Mutating a minibinder against a clostridial MarR regulator

The target is a MarR family DNA-binding transcriptional regulator from Clostridia.

Target sequence: MSAWLDRLEEVFNQVARRLHAELDHHLMEGLTGSQFIVLMRIFRRGRMSVSEVAGDMRVSLSAITALVDRLHRAGFVERRRDEDDRRVVWLELTPKGEEVVRSCLATRRRVMEKYLGQLPEEDVEQLVRIYEKLLSILIREGAGDAGGRSGHSRGGPEASSEGGRNAPQAE

Starting binder: SDASFRLQQAYYTALIKQNSGELTNDQAWKELMDSIMEIKKELREKGIDVTDFEKKAFQALFLFDLFSKPDQ

Backbone model:
């Protein structure tokens, strides 16, 4: 059991690192990792204020402003000042910005198919079944602790300290 | 490796909670980011260089965005 768990962890980490490197190589030509993450965050929400992006990325407003200026110049985002509070600047993706995000998601699918497609379909099915069983166990254990489906992370960290800590590429 | 294990745990927990619908994407992102910031704080308090951890944390955030479901 213990030797198998160690091996599984190592193999999983190596696979994750190699897939990340290949995705980064294909996705990020012309964009930094931080720029892509910001575009993805806006895409998921539909719009975000500049300060919301700064909060999400845990970086200063000045660092985010510089990043957003680059995205705006590249035509990926629009800025709009809030009608009621002029200190609020809203960000939305342009059609070009949405296309970039969708293209990155399609590349993710293509890379995953490149490697998973080299496996027998039977192996992929078994992998899915194993992960579904693990998910069922995790949901059941979390439901028992949280009184239903609202599970809580037991080993999870607490609230972060205020500002100043950056993602590696948010300088 | 203790920091790496905690990061892995935070990543999977956030991803599972988001994909199951327990948390919205924004809530799960905040949980993952909070975990990252706390681990970084602890490493700095111990005098441990955070550069390697930051690279791993960026990979986790990148993968979270790629593998979380859109809207639930």
């Amino acid at each position: 059991m213990s030797a198998w768990l160690d091996r599984l962890e190592e193999v999983f980490n190596q696979v994750a690192r190699r897939l990340h490197a290949e995705l980064d190589h294909h996705l990020m030509e012309g964009l930094t990792g931080s720029q892509f993450i910001v575009l993805m965050r806006i895409f998921r929400r539909g719009r975000m204020s500049v300060s919301e992006v700064a909060g999400d990325m845990r970086v200063s407003l000045s660092a985010i402003t510089a990043l957003v200026d680059r995205l705006h110049r590249a035509g990926f985002v629009e800025r709009r000042r809030d009608e009621d509070d002029r200190r609020v600047v809203w960000l939305e993706l342009t059609p070009k910005g949405e296309e970039v995000v969708r293209s990155c998601l399609a590349t993710r699918r293509r890379v995953m198919e490149k490697y998973l497609g080299q496996l027998p379909e039977e192996d992929v099915e078994q992998l899915v079944r194993i992960y579904e069983k693990l998910l069922s166990i995790l949901i059941r254990e979390g439901a028992g602790d949280a009184g239903g489906r609202s599970g809580h992370s037991r080993g999870g960290p607490e609230a972060s300290s205020e500002g100043g800590r950056n993602a590696p590429q948010a300088e | 490796s203790d920091a790496s294990f905690r990061l892995q745990q935070a990543y999977y927990t956030a991803l599972i909670k988001q994909n199951s619908g327990e948390l919205t994407n924004d809530q799960a992102w905040k949980e993952l980011m909070d975990s990252i910031m706390e681990i970084k704080k602890e490493l700095r308090e111990k005098g441990i260089d955070v550069t390697d951890f930051e690279k791993k944390a960026f990979q986790a955030l990148f993968l979270f965005d790629l593998f979380s479901k859109p809207d639930q």

All structures and binding changes here are computational predictions, and none has been checked by experiment.

The first design carries Y12L in the binder's first helix. The starting binder has no reliable pose, so the tyrosine's contacts are unknown. The mutation is predicted to boost binding, and this design becomes the baseline. L12 only grazes target Y131, which does little to explain the gain.

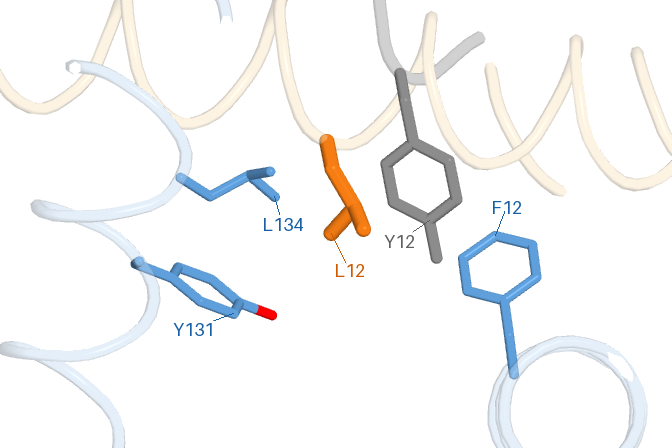
Y12L near target F12, Y131 and L134, with the old side chain gray, the new one orange and target residues blue. In every panel, a dashed line is a polar contact in that particular model; the text counts only contacts that most of the models share.

S1H and P70Y alter the binder's two ends, where S1 brushes target E9 and P70 brushes target R44. The design ranks worse. H1 finds no steady partner, while Y70 lies against target F43, R44 and L105. The pose moves and binder S68 loses its backbone hydrogen bond to R44, which may offset the added packing.

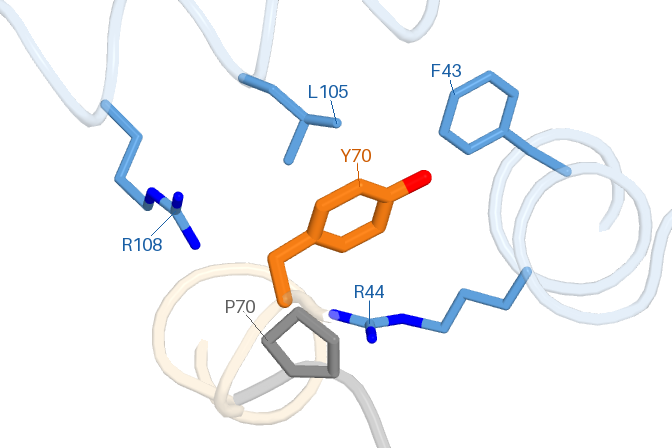
P70Y with target F43, R44, L105 and R108.

In the second helix, N25S replaces a residue hydrogen-bonded to target R41, and K30L removes a positive charge near target R58. The pair is predicted to diminish binding sharply. No dependable pose remains. Serine may be too short to reach R41, though either mutation could be responsible.

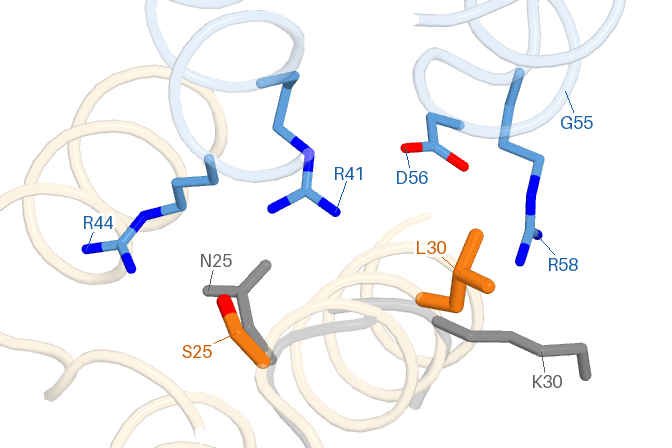
N25S and K30L overlaid on the baseline pose, with target R41, R44, D56 and R58.

Next come W29Y and L66Q. Binder W29 rests on target I37, R41, D56 and M57 and hydrogen-bonds to the D56 backbone. Binder L66, in the third helix, sits among target L23, C104, L105 and R108, its backbone bonded to R108. This design ranks far worse, and its placement is uncertain. Shrinking the ring and putting an amide in a largely nonpolar pocket could both be costly.

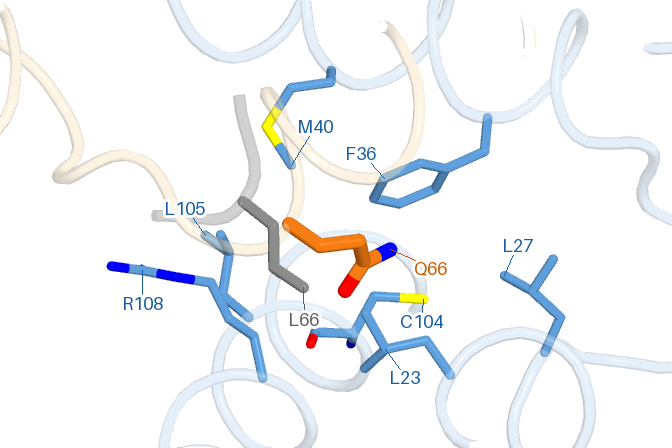
L66Q with target L23, C104, L105 and R108.

I16L is paired with D26W. Binder I16 contacts target Y131, L134 and L135, while binder D26 forms salt bridges with target R41 and R45, close to the like-charged D56. Predicted binding diminishes, and the pose is no longer reliable. Losing the salt bridges seems the likelier cause, since leucine keeps the nonpolar character of isoleucine.

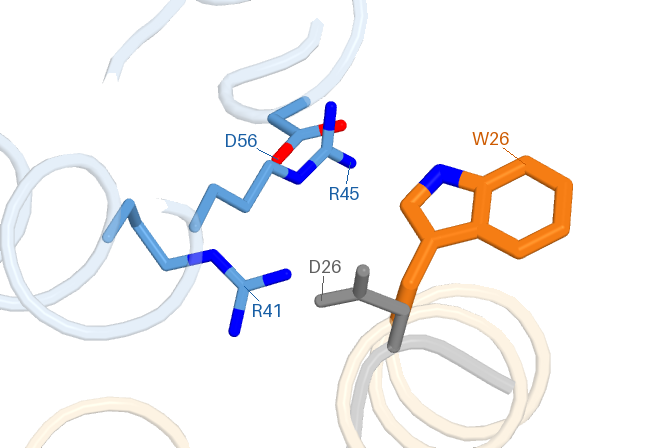
D26W with target R41, R45 and D56.

Another design combines K30L with M33K. Binder K30 is near target R58, and binder M33 lies against target M57 and R58. The ranking is much worse, with no trustworthy placement. K33 would replace nonpolar packing with a positive charge beside an arginine, a plausible penalty, although K30L may contribute.

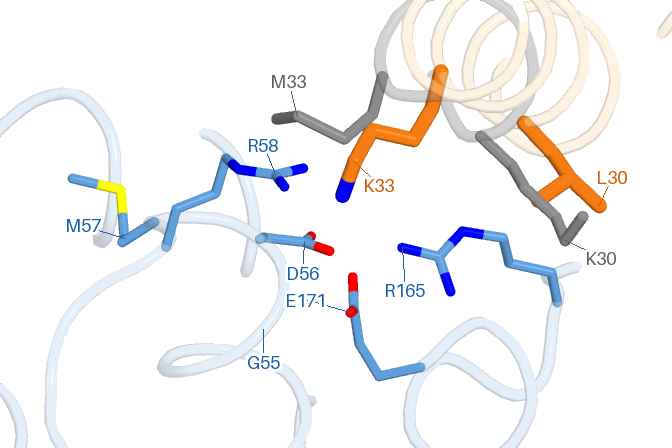
M33K and K30L with target D56, M57 and R58.

L66K alone changes the binder leucine nestled among target L23, C104, L105 and R108. It is predicted to diminish binding greatly, and the binder cannot be placed with confidence. The pocket probably needs a nonpolar occupant, as lysine would bury a charge next to R108.

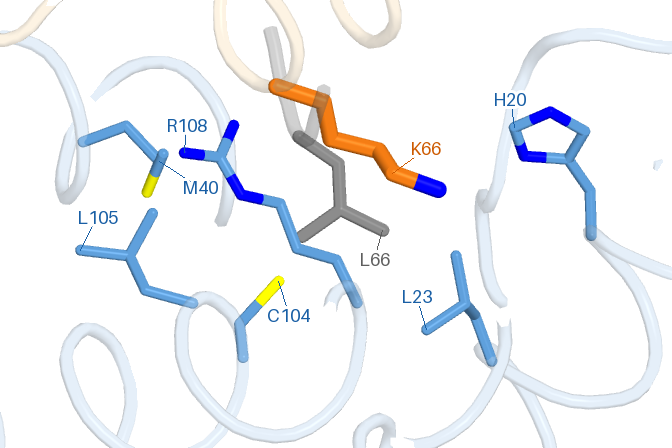
L66K with target L23, C104, L105 and R108.

D34L and L66F together replace the binder's salt bridge to target R58 and the leucine in that same pocket. The design ranks far worse and has no settled pose. The missing salt bridge could explain this, but the ring's effect cannot be separated from it here.

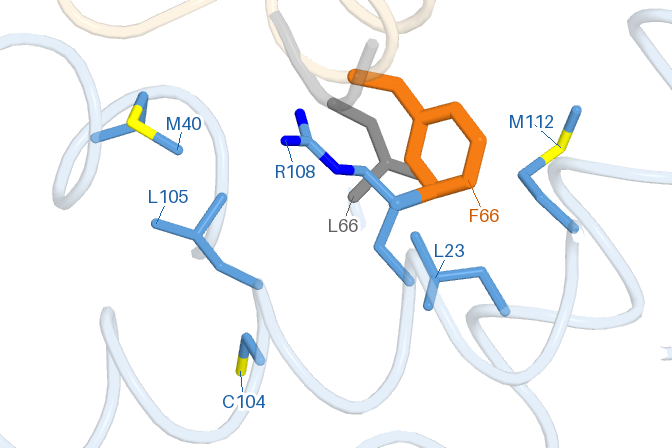
L66F with target L23, M40, C104, L105 and R108.

K30E and D34Y both face target R58, which lies near the like charge of binder K30 and pairs with binder D34. Predicted binding diminishes steeply, again without a reliable pose. A glutamate at 30 might be expected to suit the arginine, but it does not rescue the design. Both designs lacking D34 fare badly, suggesting that its acid matters.

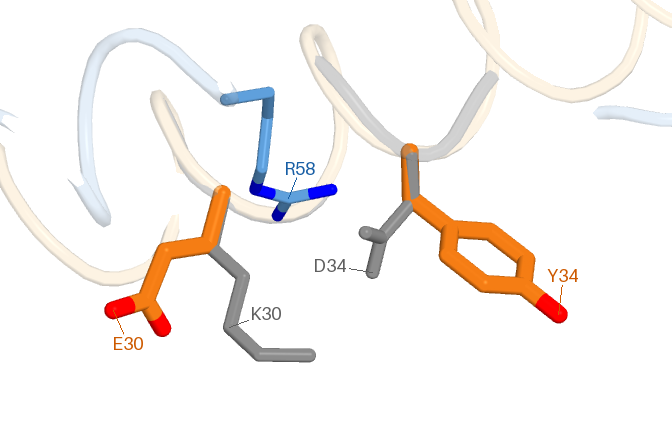
K30E and D34Y overlaid on the baseline pose, with target R58.

D65T and L66F change neighbors in the third helix. Binder D65 touches target M40, forms salt bridges with R41 and R44, and bonds to R44 through its backbone. Binder L66 occupies the pocket by target L23 and R108. This combination ranks better and becomes the baseline. T65 meets target F36, I37 and M40, while F66 reaches target L27 and F36 and keeps the backbone bond to R108. As the pose adjusts, binder F62 trades target I37 for D24 and G33, and binder L63 gains target H20. Broader nonpolar packing may outweigh the lost salt bridges, though neither mutation is isolated. Phenylalanine can evidently fit at 66, which casts more suspicion on D34L in the earlier pairing.

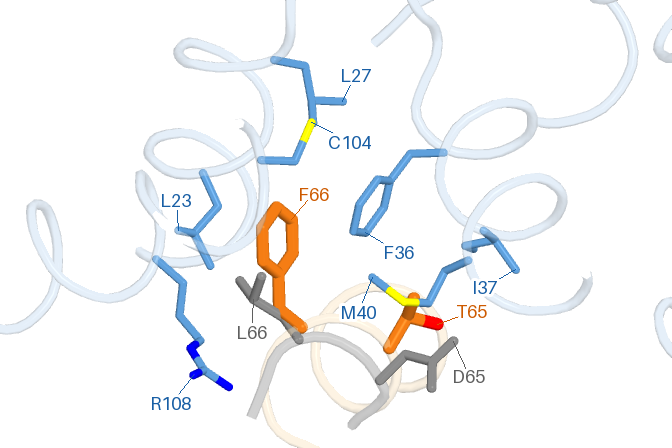
D65T and L66F with target L23, L27, F36, I37, M40, C104 and R108.

Y11D and F62M each replace a binder ring. Y11 lies on target F12, and F62 spans target H20, L23, D24, L27, G33 and F36. The result ranks much worse. D11 has no lasting contact, and M62 gains I37 but gives up L23, D24 and L27. In the shifted pose, binder Q8 and L12 leave target F12 and binder S4 releases target N13. Both sites may need a broad nonpolar face.

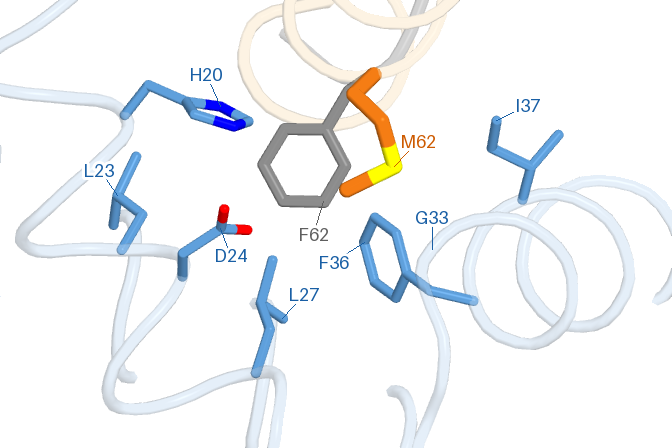
F62M with target H20, L23, D24, L27, G33, F36 and I37.

S4Y and Q59F replace a binder serine hydrogen-bonded to target E9 and N13 and a binder glutamine resting on target R17 and H20. A large drop in binding is predicted. Y4 has no stable partner, and F59 keeps only H20. The binder moves, its Q8 and L12 losing target F12 and its F62 losing target D24. The bulky rings may be displacing the helices.

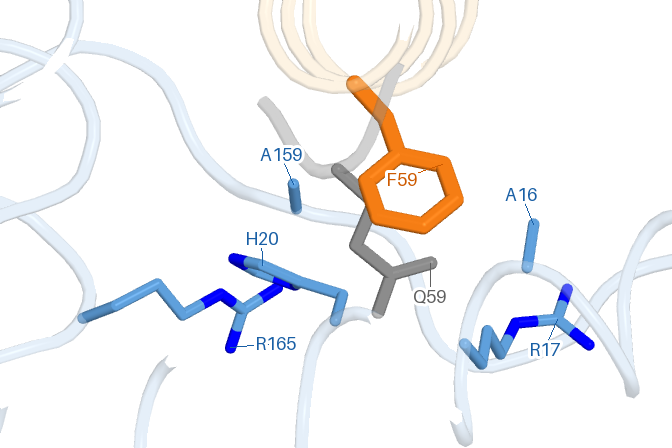
Q59F with target A16, R17 and H20.

Q8E changes a binder glutamine that lies against target E9 and F12 and hydrogen-bonds to N13 and the E9 backbone. It ranks worse. E8 holds no steady contact, and the altered pose also breaks the bond from binder S4 to target N13. Glutamate cannot donate the amide's hydrogen bonds and is probably repelled by E9.

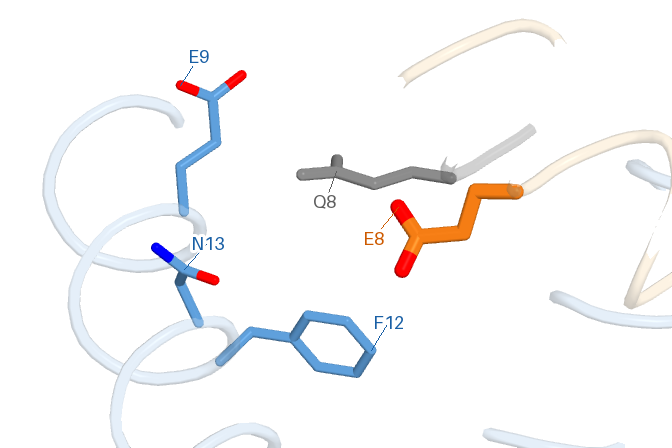
Q8E with target E9, F12 and N13.

Q8I and Q59V replace the binder glutamines at target E9, F12 and N13 and at target R17 and H20. The mutations are predicted to diminish binding. The pose shifts, with I8 still touching E9 and F12 but making no hydrogen bonds, and V59 exchanging R17 for A16. Together with Q8E, this suggests that position 8 benefits from a hydrogen-bond donor, although Q59V may share the cost.

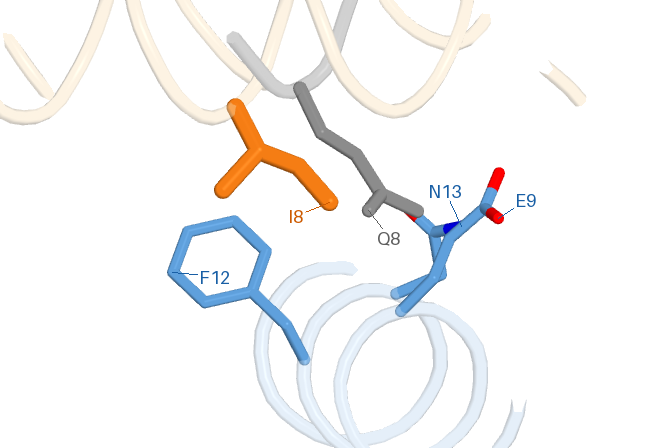
Q8I with target E9, F12 and N13.

Y11F removes the hydroxyl from the binder ring on target F12, and N19R changes a binder residue with no regular target contact. The design ranks better and is the new baseline. F11 stays on F12, R19 also lacks a steady partner, and binder L63 leaves target H20 as the pose moves. These contacts do not account for the improvement.

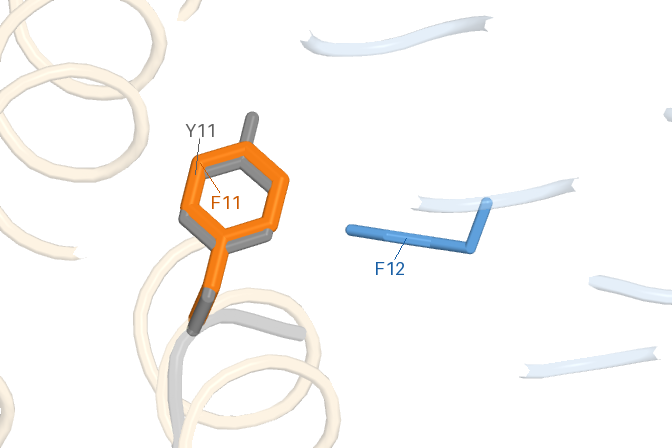
Y11F with target F12.

S68M sits in the binder's tail, where the serine's backbone hydrogen-bonds to target R44. Predicted binding diminishes. M68 keeps that bond, and the shifted pose even adds contacts from binder W29 to target D56 and from binder L63 to target H20. The contacts leave the decline unexplained.

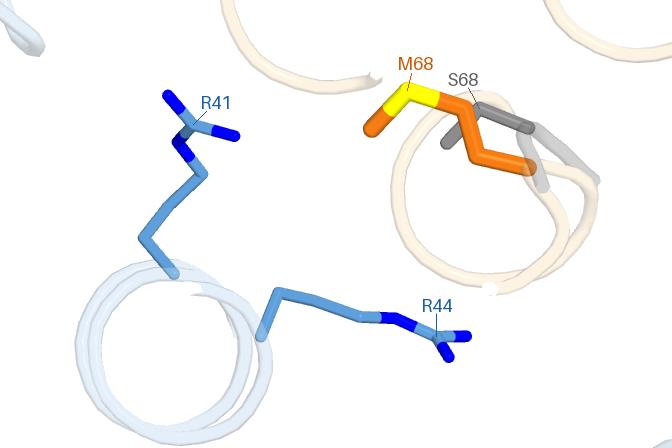
S68M with target R41 and R44.

F5M and I16L lie in the first helix, where binder F5 skims target E9 and binder I16 touches target L134 and L135. The pair is predicted to boost binding and becomes the baseline. In the adjusted pose, M5 settles against target L5 and E9, and L16 meets target L134 and L138. Either side chain may fit its surface more closely. That I16L is tolerated here also points toward D26W as the earlier liability.

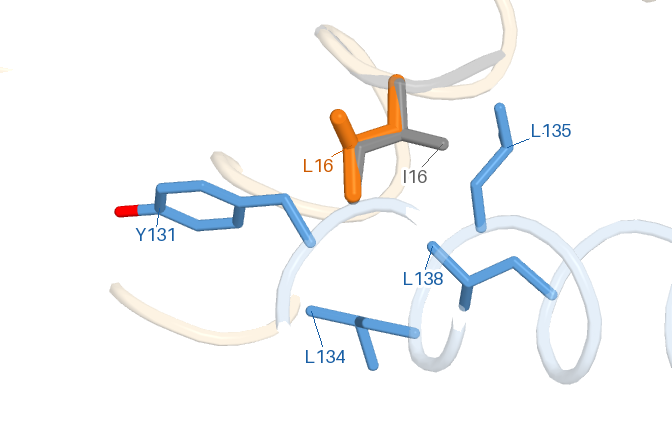
I16L with target Y131, L134, L135 and L138.

This baseline is the best design overall, carrying F5M, Y11F, Y12L, I16L, N19R, D65T and L66F. It ranks far better than the start and has a confidently predicted interface.

Final binder: SDASMRLQQAFLTALLKQRSGELTNDQAWKELMDSIMEIKKELREKGIDVTDFEKKAFQALFLFTFFSKPDQ

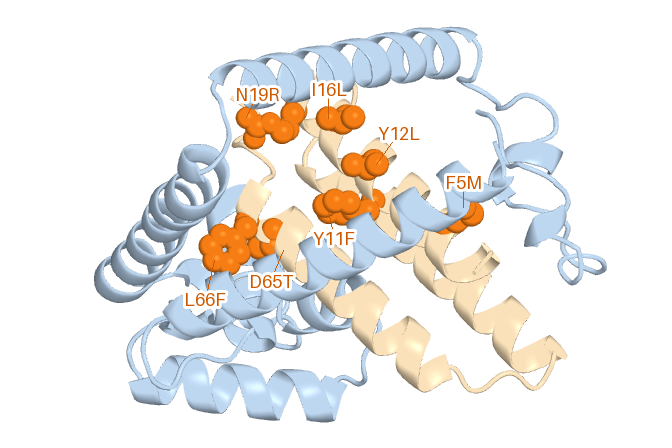
The final complex, with the target pale blue, the binder pale orange and the mutated side chains as orange spheres.

The predictions favor a nonpolar face on the binder's third helix. F62 and F66 cover the surface around target L23, L27 and F36, supported by L63, T65 and F67, while F58 and Q59 meet target H20. On the first helix, they favor nonpolar residues at 11 and 12 against target F12, at 5 against target L5, and at 16 against target L134 and L138. Small, neutral S4 and the amide of Q8 supply hydrogen bonds to target E9 and N13.

On the second helix, the favored designs keep W29 and M33 against target M57, N25 bonded to target R41, and acids at 26 and 34 facing target R41, R45 and R58. That evidence comes from paired mutations, so individual roles are less certain. The clearest things to avoid are lysine at binder position 66, glutamate at 8 and methionine at 68. Paired mutations also argue against glutamine at 66, aspartate at 11, methionine at 62 and bulky rings at 4 and 59.